# Side chain by side chain: a minibinder for phage Gp15

The starting design is a 67-residue minibinder that sits with its second and third helices against the Gp15 protein of a Pediococcus bacteriophage.

Target sequence: MISLTSELEHSIVIGNRIAEVDFTFDVVLKWYELLEDDSINDIEKTLIGFKMFIGETSEYDEQQVVEAMQSVSDYLSQSAYGNFNDEEIEPEFEVEPEPPTKYYSYTKDAEAIYASFLFDYNIDLVDAQGVMHWDKFKALFNNLSEKSPFQRIVNIRQTDPNEYKDDPKAMQKIIEAQEFYRLEDEQNVQALDMQMSSMFDMLKNQAKGG

Starting binder: RRRRPRPPDLPLSEQLDEFEADPPGYRLSDAALDYLDELYPDDYDDVVAELNAALRFMLAFRAERRR

This is the structural model for those sequences.
């Protein structure tokens, strides 16, 4: 994650070697698109991901490829402030806050994200492709203003319509907006982060002979 | 029926030459090939050859290790 006192991360350790890693934000977003593609199996996703982030597969054995991709996945999904406990015991709190990653999709919300970077920062993300590091993107993304198009969509998804029970017209508008911006359960970033964590744990165990 | 042990100590690149006999089930799917053509249009043939070889080793080593 971003550090004001250190260089951006461009490498990972694979076994006893250091490999360069392409952490430009658009490579990371292509990885999330690949994860969503059910027509491509997990081994294929792992190999394509390794090629996108690291490069030559021919210098590494199977265990090294899987461990490298697990390290990349852990890096991409790390949080500066810790995680909400979305699996915490909740007998009294049926409406516990979900982690923010539950309420957005890099793919489905791409237009709102693009507009929000222009709105808040005067940054054109299309121009930034191949240049902006994931840590910079993630820091800016996580701090988009409440007025940004993206944050407005996220707020709509997070709103409990019952907060507007005394204003039926406003309540109806929120319900209609929630239907318009609805994400499927497997499309949000939380689901994709869990998918890749589970995928690499399983592949790692199979590579070791289980 | 064509089950033969693989040398497990070799890196994937050195084991490529030992996989010259290509069973059809050990290649990238059409969906993966389409994806690679989009990502690497200028290097497509080389990238496909590299990843097909890696796929074959990963599938063969997993089958051997499960025995």
């Amino acid at each position: 994650m971003i550090s004001l006192t250190s260089e951006l991360e461009h490498s990972i350790v694979i076994g006893n070697r250091i490999a360069e890693v392409d952490f430009t934000f658009d490579v990371v977003l292509k990885w999330y698109e690949l994860l969503e593609d059910d027509s491509i199996n997990d081994i294929e996703k792992t190999l394509i991901g390794f090629k996108m982030f690291i490069g030559e597969t021919s210098e590494y054995d199977e265990q090294q490829v899987v461990e490298a991709m697990q390290s990349v996945s852990d890096y991409l999904s790390q949080s500066a402030y810790g995680n909400f406990n979305d699996e915490e015991i909740e007998p009294e709190f049926e409406v516990e806050p979900e982690p923010p990653t539950k309420y957005y999709s890099y793919t489905k919300d791409a237009e709102a994200i693009y507009a929000s970077f222009l709105f808040d920062y005067n940054i054109d993300l299309v121009d930034a492709q191949g240049v902006m590091h994931w840590d910079k993107f993630k820091a800016l993304f996580n701090n988009l203003s409440e007025k940004s198009p993206f944050q407005r969509i996220v707020n709509i998804r997070q709103t409990d319509p019952n907060e507007y029970k005394d204003d039926p017209k406003a309540m109806q508008k929120i319900i209609e907006a929630q239907e318009f911006y609805r994400l499927e359960d497997e499309q949000n970033v939380q689901a994709l982060d869990m998918q890749m964590s589970s995928m690499f744990d399983m592949l790692k165990n199979q590579a070791k002979g289980g | 029926r064509r089950r033969r042990p693989r040398p497990p100590d070799l890196p994937l690149s050195e084991q490529l030459d030992e996989f010259e006999a290509d069973p059809p089930g050990y290649r990238l799917s059409d969906a993966a090939l389409d994806y690679l053509d989009e990502l690497y249009p200028d290097d497509y043939d080389d990238v496909v050859a590299e990843l097909n070889a890696a796929l074959r080793f990963m599938l063969a080593f997993r089958a051997e290790r499960r025995r």

The binder's Tyr35, Leu36, Leu39, Leu51, Leu55 and Met58 cover a hydrophobic patch formed by the target's Leu34, Ile40, Ile43, Leu47, Ile48 and Met52. Charged residues line its edges, and the end of binder helix 3 reaches the target's C-terminal stretch. All structures here are models, so every effect on binding is a prediction, not a measurement.

## Round 1: A32I + Y40D

Binder Ala32 rests on target Glu44, while Tyr40 lies against target Lys51 and hydrogen-bonds to the backbone of Met52. The pair is computed to be strongly unfavorable. The variant has no reliable placement on the target. Crowding at position 32 or loss of the ring at 40 could be responsible.

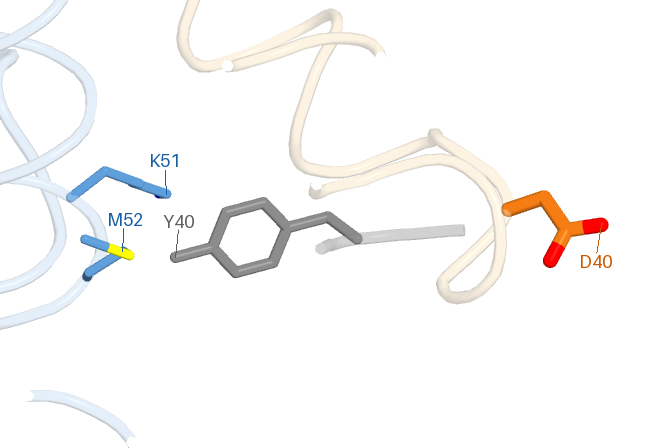
Y40D laid onto the starting pose, with the old side chain gray, the new one orange, and target Lys51 and Met52 blue. The close-ups each come from a single predicted structure, whose polar contacts are dashed; the text follows the consensus of the predictions, so the two can differ.

## Round 2: L36M + A54G

Binder Leu36 touches target Ile48, and Ala54 touches target Leu47. Predicted binding is essentially unchanged, so the start remains the current lead. Methionine keeps the Ile48 contact, while glycine only grazes Leu47 and Thr57. The binder shifts, with gains and losses elsewhere that may cancel.

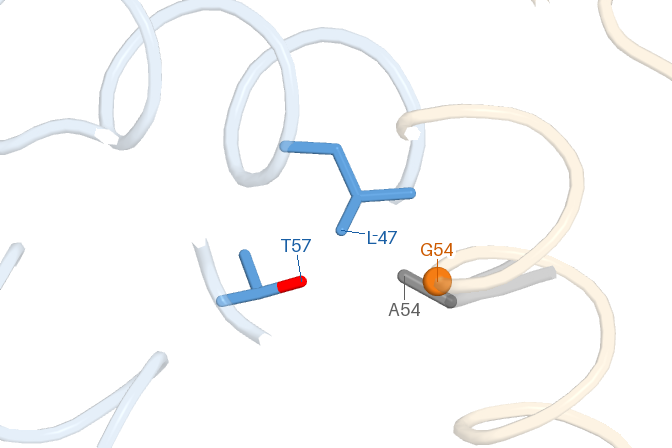
A54G beside target Leu47 and Thr57.

## Round 3: L12M

Leu12, in binder helix 1, has no lasting contact with the target. The mutation is computed to be neutral and is set aside. Methionine finds no steady partner either, which probably explains the result.

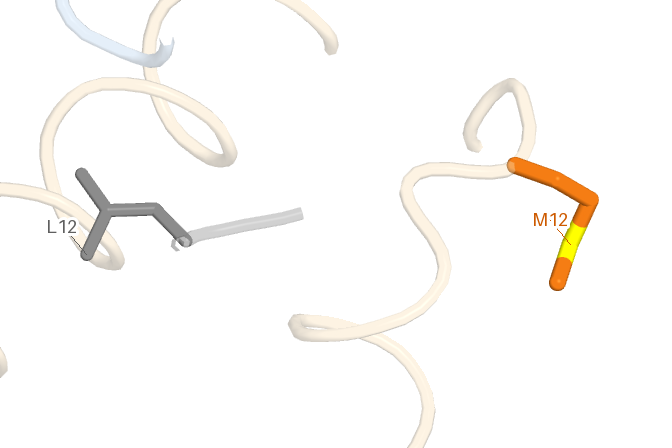
L12M, with the old binder laid onto the new pose and no target residue close enough to draw.

## Round 4: Y35F + R65A

Binder Tyr35 sits among target Leu34, Ile40 and Ile48 and hydrogen-bonds to the Lys30 backbone. Binder Arg65 forms a salt bridge with target Glu62, hydrogen-bonds to the Ala207 backbone and touches Gly209. By the model, this variant is more likely to bind, and it becomes the current lead.

Phe35 keeps the hydrophobic contacts and leans on target Lys30, which gains a salt bridge with binder Glu38. Ala65 just brushes target Gln206 and Ala207. A plain ring may suit the greasy patch, though neither mutation is tested alone.

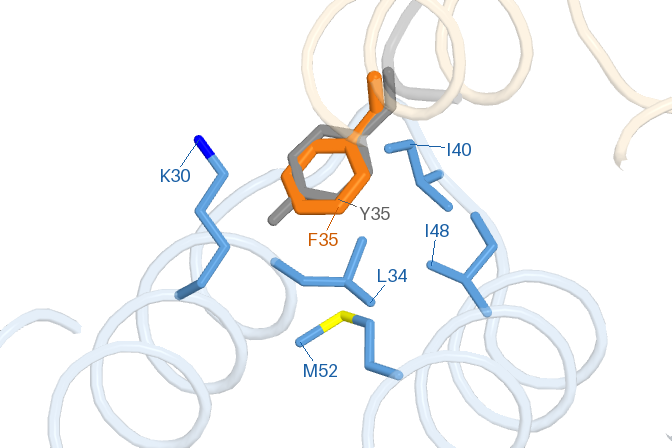
Y35F among target Lys30, Leu34, Ile40, Ile48 and Met52.

## Round 5: F57P

Phe57, in binder helix 3, makes no consistent target contact. Proline is predicted to boost binding and is carried forward. It touches target Glu62, which loses its salt bridge with binder Arg62, while binder Gln15 and Leu59 reach target Asn41 and Ile43. Proline usually disturbs helices, so it may help by adjusting how this one lies.

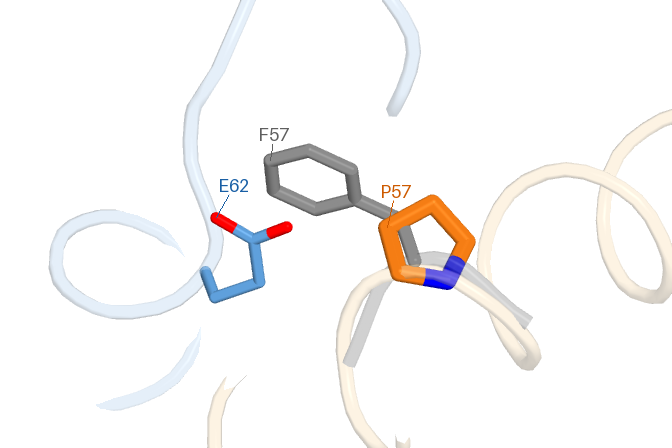
F57P next to target Glu62.

## Round 6: L55T

Leu55 in binder helix 3 presses against target Leu47. The mutation is computed to be unfavorable. Threonine hardly reaches Leu47, and binder Arg62 loses a hydrogen bond. A short, polar side chain probably covers this surface poorly.

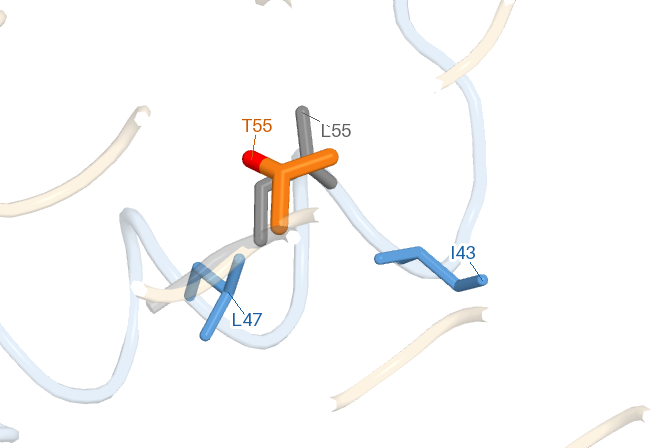
L55T with target Ile43 and Leu47.

## Round 7: A31I + R62P

Binder Ala31 touches target Ser39, and Arg62 hydrogen-bonds to the backbone of target Leu203. Together the mutations are predicted to diminish binding sharply. Ile31 adds a contact with target Ile40, while Pro62 touches target Gln206 and makes no hydrogen bond. A second proline may distort helix 3, but the two effects cannot be separated.

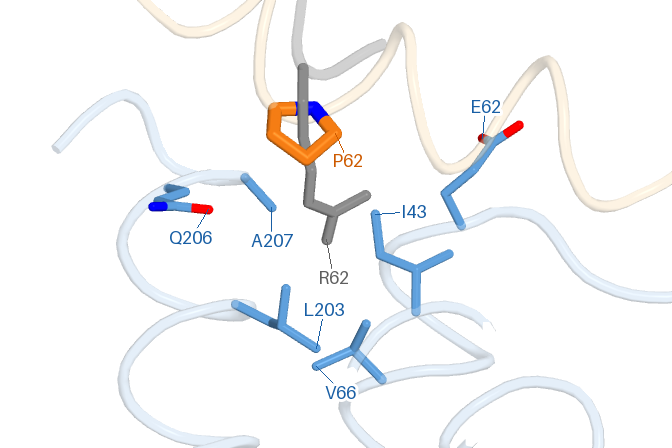
R62P with target Ile43, Glu62, Val66, Leu203, Gln206 and Ala207.

## Round 8: L36Q

Leu36 in binder helix 2 lies on target Ile48. With glutamine there, the design is far less likely to bind, by the model. The contact survives, but now places a polar amide against hydrocarbon. Since methionine is tolerated in round 2, polarity is the likely problem.

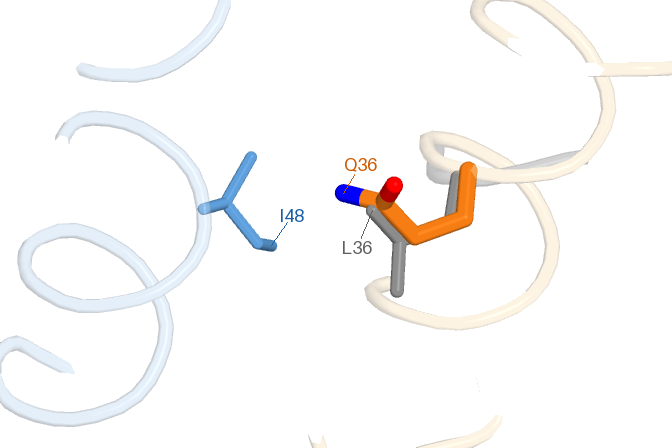
L36Q against target Ile48.

## Round 9: A54V + L55F

Binder Ala54 and Leu55 both contact target Leu47. Enlarging the two is predicted to diminish binding. Both still touch Leu47, with Val54 adding target Thr57 and Phe55 adding target Ile43 and Glu44. However, binder Leu51 loses target Ile48, suggesting that the bulk disturbs neighboring packing.

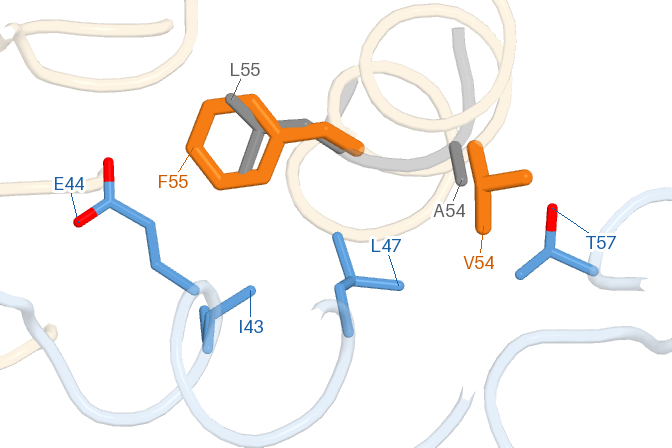
L55F and A54V with target Ile43, Glu44, Leu47 and Thr57.

## Round 10: L39G

Leu39, at the end of binder helix 2, nestles against target Lys30 and Met52. Glycine is computed to be highly unfavorable. It holds neither contact, and the binder shifts. The cost probably comes from lost hydrophobic packing, perhaps with a looser helix.

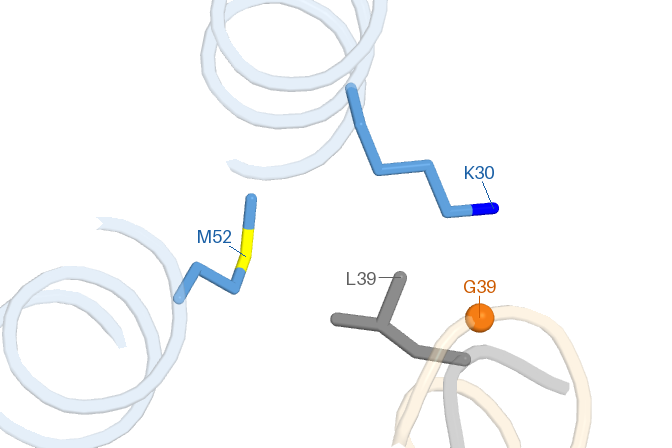
L39G near target Lys30 and Met52.

## Round 11: L28H

Leu28, in a binder loop, leans on target Glu44. The model rates this variant less likely to bind. Histidine keeps the contact and adds a hydrogen bond, but the binder moves, separating its Ala32 from target Glu44 and its Phe35 from target Ile40. The new bond apparently cannot pay for the rearrangement.

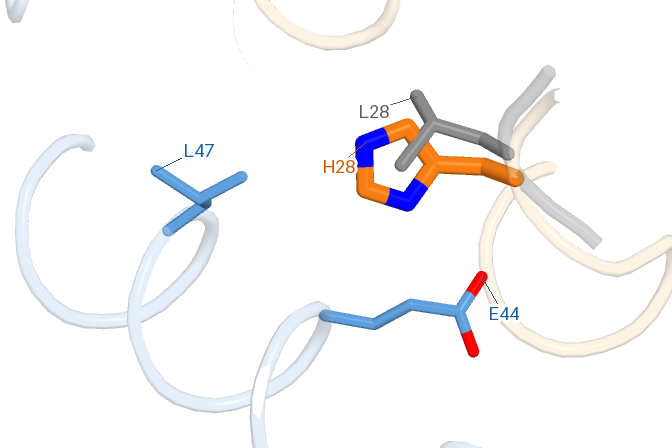
L28H with target Glu44 and Leu47.

## Round 12: P8I

Pro8, in the binder's N-terminal loop, skims target Asp38 and Ser39. Predicted binding stays about level, and the current lead stands. Isoleucine merely grazes Asp38, so this position seems peripheral.

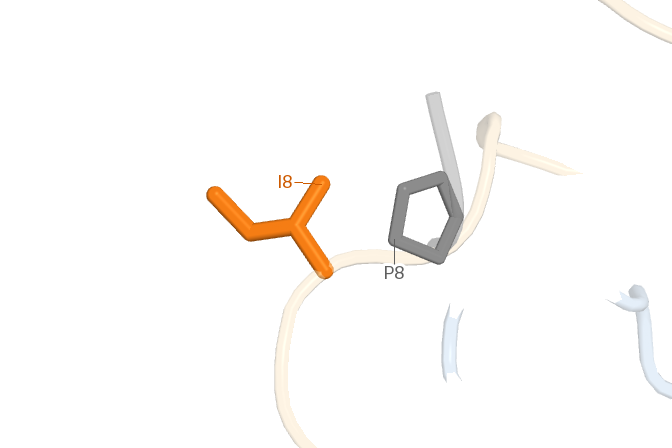
P8I, with the old binder laid onto the new pose and no target residue within drawing range.

## Round 13: R62M

In the current lead, binder Arg62 hydrogen-bonds to the backbone of target Leu203. The methionine variant is about as likely to bind, by the model, and is not kept. It contacts target Ile43, Leu203, Gln206 and Ala207, and its backbone hydrogen-bonds to Gln206. Losing the Leu203 bond and some contacts elsewhere may offset those gains.

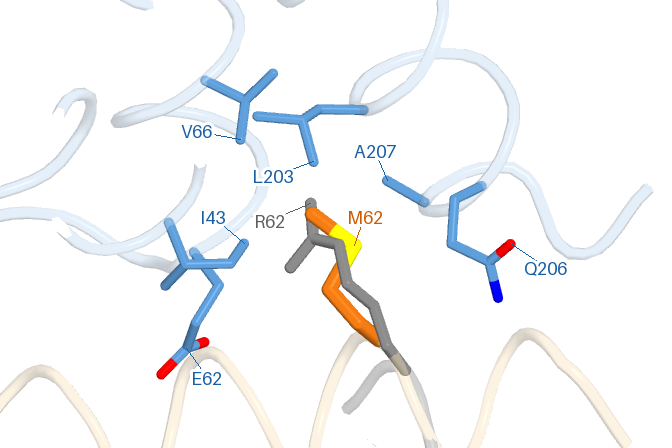
R62M with target Ile43, Glu62, Val66, Leu203, Gln206 and Ala207.

## Round 14: R62Y

The same binder arginine, bonded to target Leu203, now becomes tyrosine. This is computed to be favorable, making it the current lead. Tyrosine touches the same residues as methionine while retaining a hydrogen bond to the Leu203 backbone. That combination plausibly explains the gain, even as binder Glu50 loses its hydrogen bonds to target Thr57.

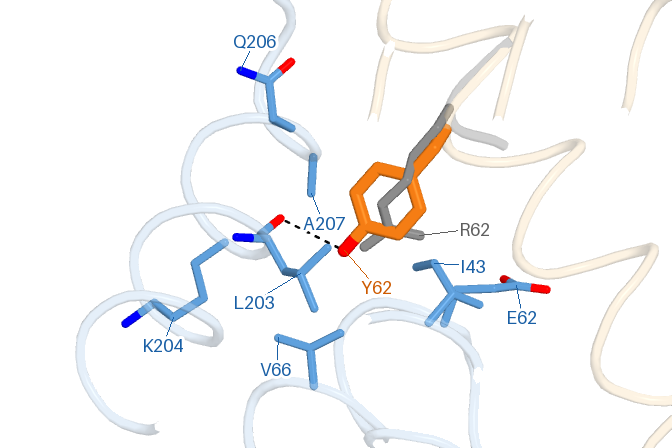
R62Y with target Ile43, Glu62, Val66, Leu203, Lys204, Gln206 and Ala207.

## Round 15: E38N

Glu38 in binder helix 2 forms a salt bridge with target Lys30 but also lies near target Glu33. The mutation has little predicted effect, so glutamate stays. Asparagine makes no steady contact, and giving up an attraction along with a repulsion may be an even trade.

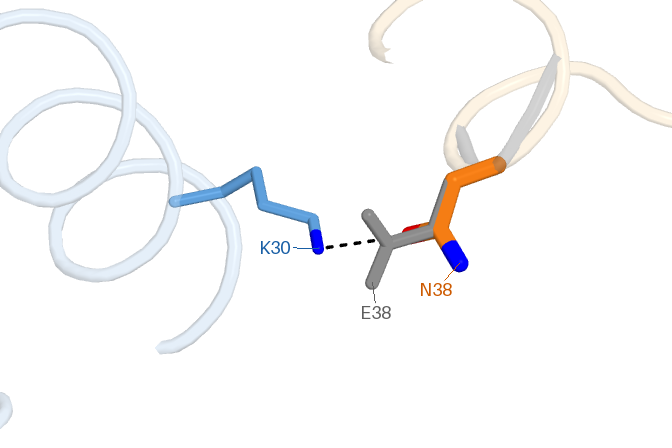
E38N beside target Lys30.

## Round 16: R6H

Arg6, in the binder's N-terminal loop, forms a salt bridge with target Asp38 and touches Glu186. Histidine is computed to be neutral and is not adopted. It only brushes target Ser39, suggesting that the salt bridge contributes little.

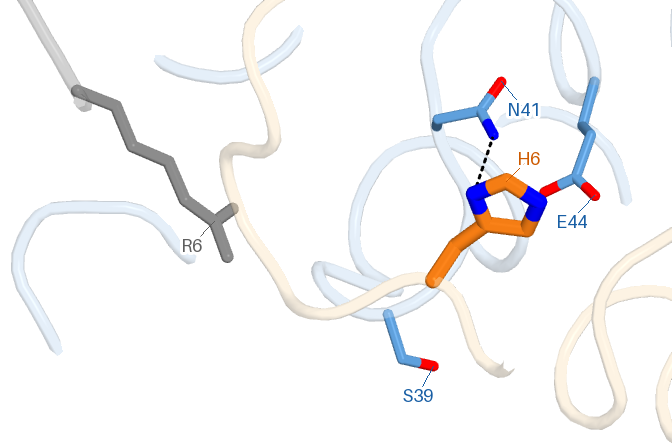
R6H, with the old binder laid onto the new pose, near target Ser39, Asn41 and Glu44.

## The final design: Y35F + F57P + R62Y + R65A

The best design comes from round 14. By the model, it is far more likely to bind than the start, and its interface is predicted with confidence.

Final binder: RRRRPRPPDLPLSEQLDEFEADPPGYRLSDAALDFLDELYPDDYDDVVAELNAALRPMLAFYAEARR

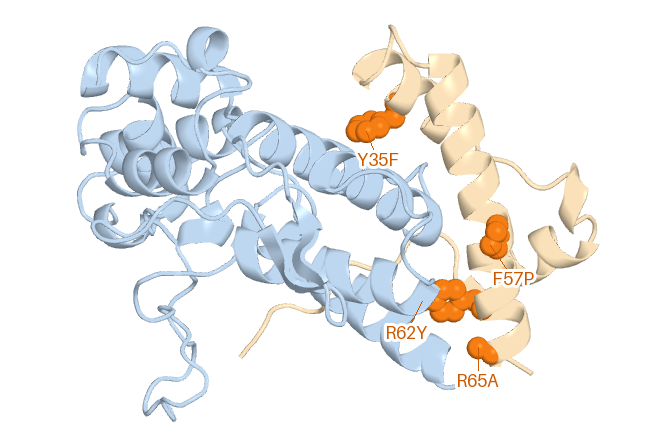
The final complex, with the target pale blue, the binder pale orange and the side chains that differ from the start as orange spheres.

## What Gp15 wants from a binder

The predictions favor a snug hydrophobic face. On binder helix 2, that means phenylalanine at 35 and sizable nonpolar side chains at 36 and 39, covering target Leu34, Ile40, Ile48 and Met52. On helix 3, Leu51, Ala54 and Leu55 fit around target Leu47. At binder position 62, tyrosine fares best of the residues tried, combining packing with a hydrogen bond to the target's Leu203 backbone. Proline is favored at 57, for reasons the contacts leave unclear, while positions 6, 8, 12 and 38 tolerate the mutations tested.

The predictions argue against polar side chains at binder positions 36 and 55, glycine at 39 and histidine at 28. They also disfavor A32I + Y40D, A31I + R62P and A54V + L55F, each judged only as a pair.